Editing a minibinder against ribosomal protein uL13

The target was uL13, a protein of the large ribosomal subunit, from an unclassified member of the Planctomycetota. Its binding site was mostly helical, with hydrophobic patches set among many lysines and arginines.

Target sequence, possibly a single domain: MNTFMAKKNNIKRDWYIVDAQDKILGRMLTTVSRVLQGKHKPEYTPHVDVGDFVIITNATKVKLTGKKMKEKIHYYVTHYQGGLRKRMVGKTLATAPEKVFRRSVKRMLPRTRLGKDMLKKLKIYAGSDHPHQAQLPKELVIRN

Starting binder, 90 residues: GNFENMTKEEEKRLESAITRLIIAMMEHIMIEEEYPGKAESPYFKELDEVLDEAFEIMKRIDENGVSEETLKELERLVKRAEELIDKIFA

The two are predicted to dock like this:
Amino acid sequence: MNTFMAKKNNIKRDWYIVDAQDKILGRMLTTVSRVLQGKHKPEYTPHVDVGDFVIITNATKVKLTGKKMKEKIHYYVTHYQGGLRKRMVGKTLATAPEKVFRRSVKRMLPRTRLGKDMLKKLKIYAGSDHPHQAQLPKELVIRN
Amino acid sequence: GNFENMTKEEEKRLESAITRLIIAMMEHIMIEEEYPGKAESPYFKELDEVLDEAFEIMKRIDENGVSEETLKELERLVKRAEELIDKIFA
């Protein structure tokens, strides 16, 4: 029996920040999505958005692979239309890093109105500057 | 997620599959933005669904840890996504 459930109007939300520079995108997605959903909180419940805000900075500087996966990228290119996929990946990340992060996280969240609300708490910036200093964001540690 | 007592082989396979998944998702974005005619293809619609399924597997792996079954399913979905992209540009 739940002794107390979080109410929409009484939810405290913290702010977290992660510098994407030299981070592996896939490893970031799970941590970011958990924080947006509030799964890091003891009061987590699947029907109320108790999640927190996440700021991502330096989004253009994120890595797709670690060093040991370099051969996998080469294999992918050689088995698909020569350089087309490599060019597509490079262009997309360089020109639309916000879309890359937002759509990746969207797929990790519930496909409901609640999930849409969780996604709104994700703030993505191409460079190091962001307008949220007054919120006193805490460093989000990305687990290996 | 419980890290992460994966074997070295499982870790390598998972990292490879996730990388390929993210690349396929970026290609999906690019097709939608720059090739709208190709985004009308039924292969593009199937690609969107396959990507959703793959991300659901990724989510389960994060929550429950990796197993041979989930790793094989993720690899299968990623391979299918790549095949669908080939068909879109064929």

Every structure here was computed, and every binding outcome was inferred from those models rather than measured.

In the starting complex, I22, I23, M26 and I29 of binder helix 1 lay against target residues including L25, L64, V89 and V100. Helix 3 covered the target's R107 and M108, and helix 4 reached its Y76 and Y80. Acidic binder residues formed salt bridges around these contacts. Each round edited the best design so far, called the reference, which at first was the starting binder.

Round 1 combined E33A and L51A, and the variant scored far below the reference. In helix 1, E33 had formed a salt bridge with the target's K99, while L51 in helix 3 had rested against its R107. The binder now adopted a different pose, with A33 grazing target T65 and A51 touching target M69. Alanine supplies no charge and little surface, so either loss could have unsettled the original arrangement, but their effects could not be separated.

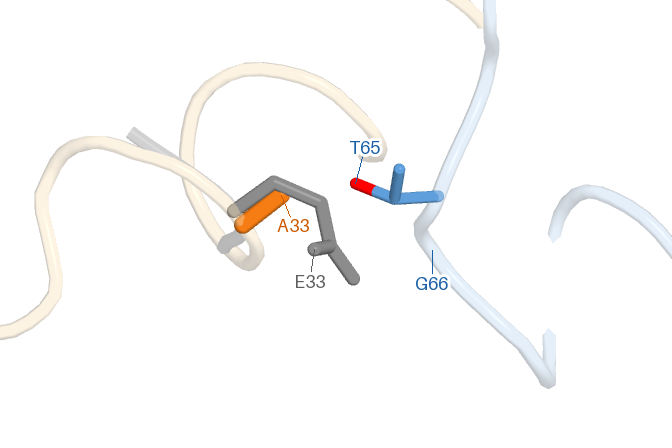
E33A is shown near target T65 and G66, with the old binder laid onto the new pose, the old side chain gray, the new one orange and target residues blue. The close-ups each come from a single predicted structure, whose polar contacts are dashed; some don't hold up in repeat predictions, and the text doesn't count them.

Round 2 introduced K12H in helix 1, and predicted affinity was about the same. Neither lysine nor histidine made a steady contact with the target, which probably explained the tolerance. The pose shifted, and binder E15 lost its hydrogen bond to the backbone of target G66 at no evident cost. The edit was not kept.

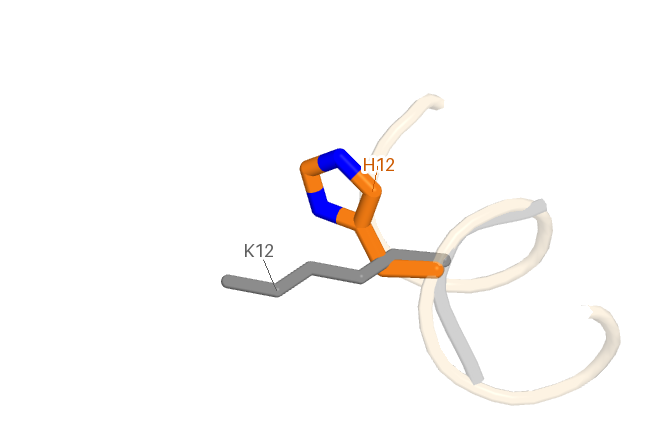
K12H is shown with the old binder laid onto the new pose and no target residue near enough to draw.

In round 3, E15K and E32D together were predicted to weaken binding greatly. Both lay in helix 1. E15 had paired with the target's R27 and hydrogen-bonded to its G66 backbone, and E32 had paired with its R103. In the new pose, K15 lay against target M88 and D32 had no steady partner. Reversing a charge beside an arginine and shortening an acidic side chain were both plausible causes, and this round alone could not distinguish them.

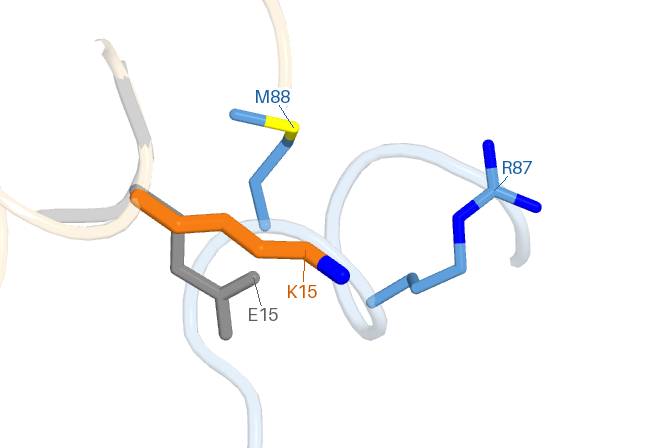
E15K is shown with target R87 and M88, the old binder overlaid on the new pose.

Round 4 tested E32I, which was predicted to bind more weakly than the reference. The salt bridge to target R103 disappeared, I32 found no lasting contact, and the binder docked differently. A branched hydrocarbon cannot pair with arginine's positive charge, which suggested that the carboxylate at position 32 had helped to hold the pose.

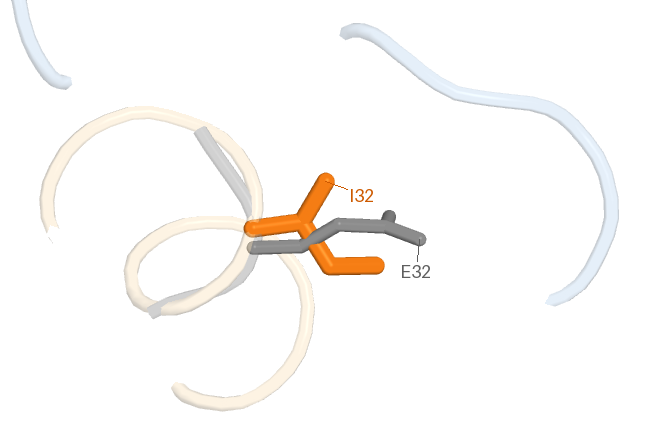
E32I is shown with the old binder overlaid on the new pose and no target residue within drawing range.

Round 5 made E32D on its own, and predicted affinity was far lower. Again the bridge to target R103 was lost, the new residue had no steady contact, and the pose changed. Aspartate keeps glutamate's charge but is one methylene shorter, so the position appeared to need reach as well as charge. This edit was enough to produce a large loss like that of round 3, leaving the effect of E15K unknown.

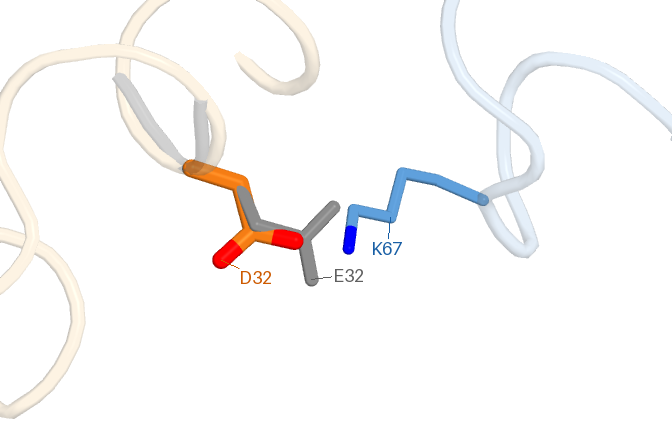
E32D is shown with target K67, the old binder superimposed on the new pose.

With D52W in round 6, the design scored far below the reference. From helix 3, D52 had formed salt bridges with the target's R107 and R111. W52 instead lay against target K72 in a different pose. A small acid suits a place between arginines, and the bulky, neutral indole probably could not fill that role. The starting binder remained the reference.

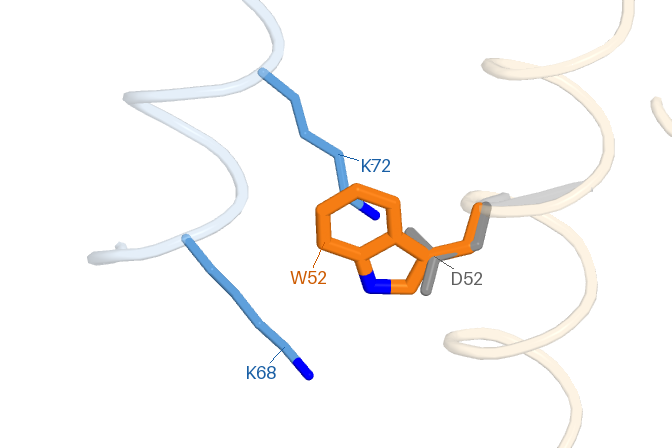
D52W is shown with target K68 and K72, the old binder laid onto the new pose.

Round 7 tried S16T in helix 1 and left predicted affinity essentially unchanged. Serine had only brushed the target's M69 and K72, and threonine, with its extra methyl group, also brushed I73. Elsewhere, binder R20, I29 and M30 gained contacts with target Y76, T92 and K91, respectively, while binder E15 and T19 lost theirs with G66 and T65. These changes may have offset one another, and the edit was not carried forward.

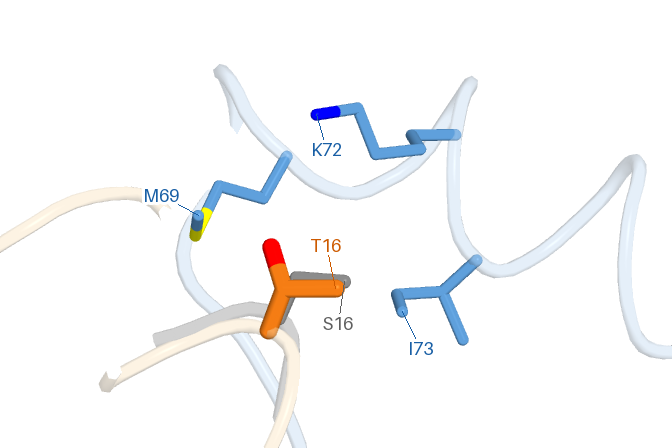
S16T is shown beside target M69, K72 and I73.

Round 8 paired E27Y with I29V, both in helix 1, and scored about level with the reference. E27 had scarcely reached target Y76, whereas Y27 lay against the target's M69, H74 and V89 and hydrogen-bonded to H74. The smaller V29 kept target K99 and V100 but lost R103. As the pose shifted, binder I23 and M25 gained contacts, while E15 and T19 lost hydrogen bonds to the target backbone. The tyrosine's new contacts thus came with no net gain for the pair, and neither edit was kept.

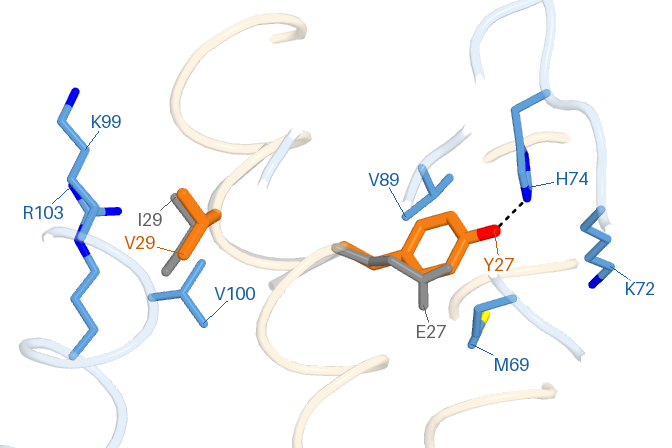
E27Y and I29V are shown with target M69, K72, H74, V89, K99, V100 and R103, the old binder overlaid on the new pose.

In round 9, K59F was predicted to strengthen binding. The lysine, in helix 3, had touched only the target's M108. Phenylalanine kept that contact and extended across target T30, S33, R34 and K39. Binder M58 also gained contact with T30, and binder E82 formed a hydrogen bond to target Y76. The ring probably suited this site because it could cover methionine and the hydrocarbon portions of polar side chains without bringing a positive charge near R34 and K39. This variant became the reference.

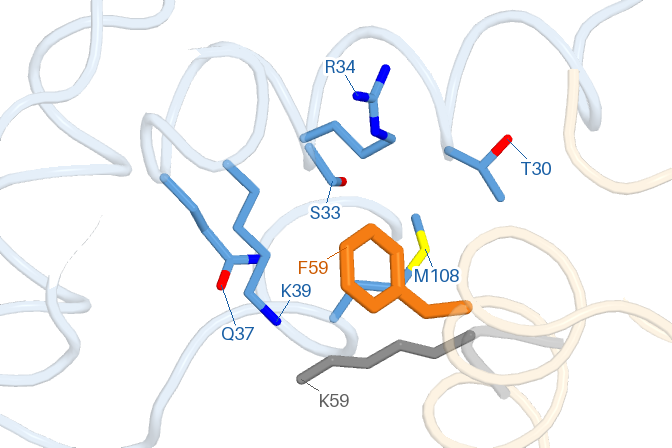
K59F is shown among target T30, S33, R34, Q37, K39 and M108.

Round 10 added F3I and M25Q, and the result scored above the new reference. F3, in a loop near the binder's amino terminus, had leaned on target R27, while I3 made no steady contact. In helix 1, M25 had lain against target R103 in the reference, whereas Q25 lay along target R107 and hydrogen-bonded to it. The bond from binder E82 to target Y76 was lost. Glutamine has roughly methionine's length and can accept a hydrogen bond from arginine, which offered a plausible explanation, but neither edit was tested alone. Both joined K59F in the reference.

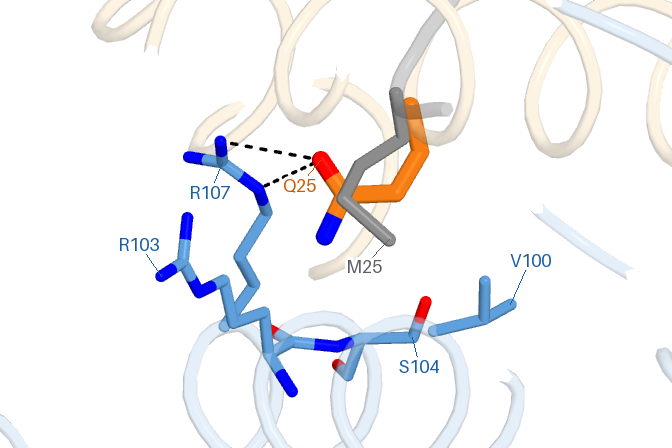
M25Q is shown with target V100, R103, S104 and R107.

Round 11 made D86E in helix 4, with little change in predicted affinity. D86 had formed a salt bridge with target R85 in the reference, and the longer glutamate rested against target Y80 instead. Unlike the bridge at binder position 32, this one appeared exchangeable for another contact. The reference retained D86.

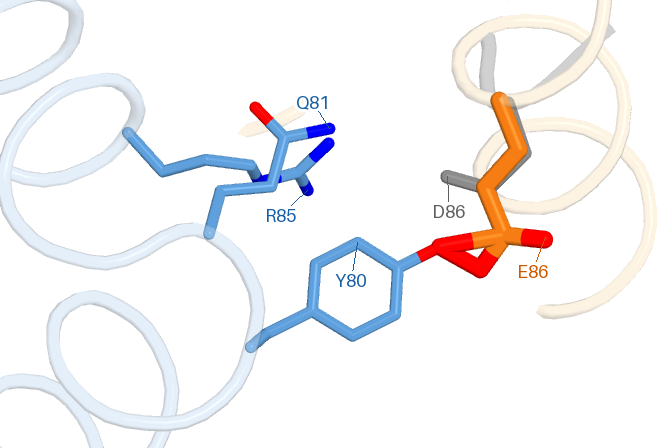
D86E is shown near target Y80, Q81 and R85.

The loop edits I3W and Y35F followed in round 12, and the variant was predicted to bind about as tightly as the reference. W3 restored an aromatic contact with target R27 that I3 lacked. Y35 had skimmed the target's L84 and R87, while F35 settled against its M88. Binder E4 and E11 gained salt bridges to target R143 and R27, but some packing was lost, including that of binder M26 with target T92. An aromatic residue at position 3 seemed dispensable, and the pair was not kept.

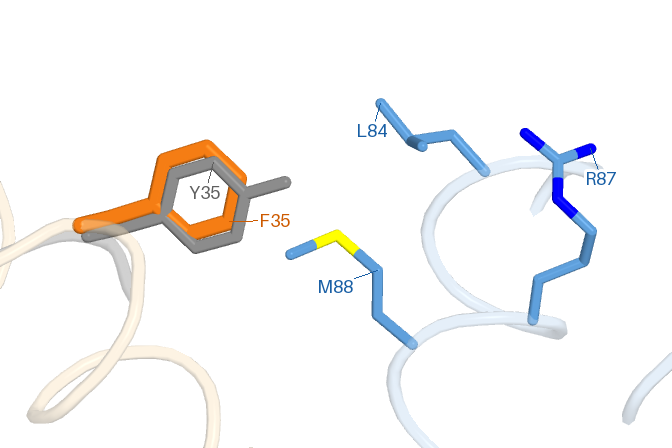
Y35F is shown beside target L84, R87 and M88.

Round 13 applied the reversion F59K, and predicted affinity was much lower. Phenylalanine's contacts with the target's T30, S33, R34, K39 and M108 vanished, and the lysine only grazed target Y76 in a different pose. This agreed with round 9: with or without I3 and Q25, the predictions preferred the ring, probably for both its surface and its neutrality. F59 stayed.

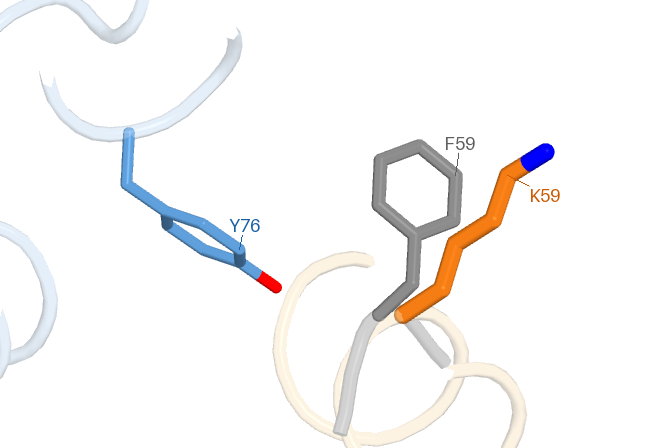
F59K is shown with target Y76, the old binder superimposed on the new pose.

In round 14, M26I scored about the same as the reference. From helix 1, methionine had contacted the target's L64, T92, L93 and V100. The shorter, branched isoleucine kept T92 and V100, lost the leucines and gained V89, while several other binder contacts rearranged. This hydrophobic patch apparently accepted more than one nonpolar shape. M26 was retained.

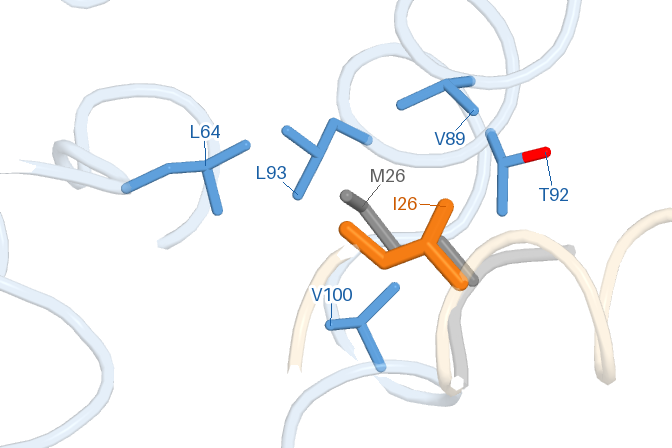
M26I is shown among target L64, V89, T92, L93 and V100.

Round 15 tested E34D in helix 1, which had no appreciable effect on predicted binding. E34 had paired with target K91, whereas D34 made no steady contact. Binder E27 and F89 also lost contact with target M88, and F89 with target L84. The same shortening had been very costly at position 32, so salt bridges along one helix evidently differed in importance. The edit was not adopted.

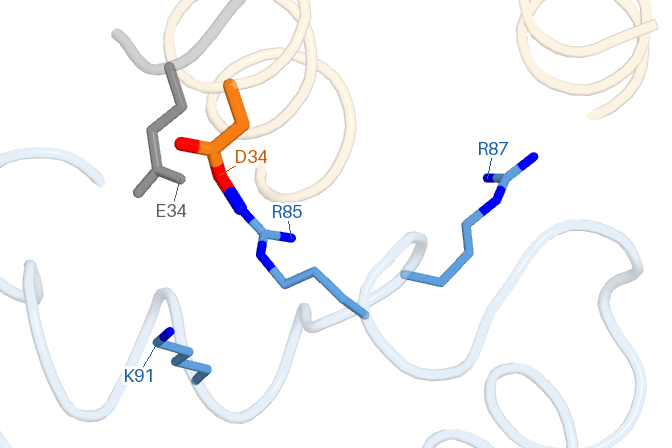
E34D is shown with target R85, R87 and K91.

Round 16 combined E32Y and D48W, and the design scored far below the reference. E32 had paired with target R103, and D48 in helix 3 had held target R107 through a salt bridge and a backbone hydrogen bond. The variant could not be placed reliably on the target, so no new contacts could explain the result. Replacing acids with large neutral rings beside arginines was a likely cause, but since other edits at position 32 had been harmful alone, the share due to D48W was unknown.

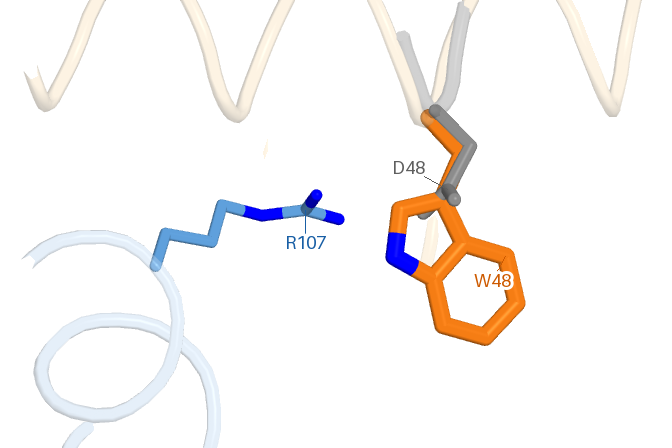
D48W is shown with target R107, the variant laid onto the earlier design's pose.

The best design overall was that of round 10, carrying F3I, M25Q and K59F. It was predicted to bind more tightly than the starting binder, and its interface was modelled with confidence.

Final sequence: GNIENMTKEEEKRLESAITRLIIAQMEHIMIEEEYPGKAESPYFKELDEVLDEAFEIMFRIDENGVSEETLKELERLVKRAEELIDKIFA

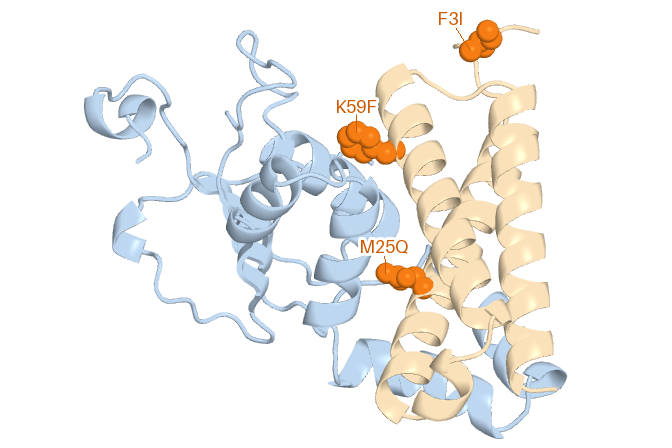
The whole final complex is shown with the target pale blue, the binder pale orange and the side chains that differ from the start as orange spheres.

Against this target, the predictions favored a binder that combined hydrophobic packing with well-placed acids. In helix 1, I22, I23, M26 and I29 covered the target's nonpolar patches, and position 26 accepted either methionine or isoleucine. In helix 3, F55, M58 and F59 gathered around target M108, with phenylalanine clearly preferred to lysine at 59. Among the acids, the firmest evidence supported a glutamate at 32, long enough to reach target R103, and an aspartate at 52, between target R107 and R111. Binder E33 beside target K99, and binder D48, L51 and the hydrogen-bonding Q25 around target R107, were also favored, though only on the evidence of paired edits.

The substitutions tried at binder positions 12, 16, 34 and 86 made little difference. The changes to avoid, according to the predictions, were shortening or neutralizing E32, putting a bulky neutral ring in place of D52, trimming E33 and L51 together to alanine, and placing lysine at 59 beside the target's own positive charges.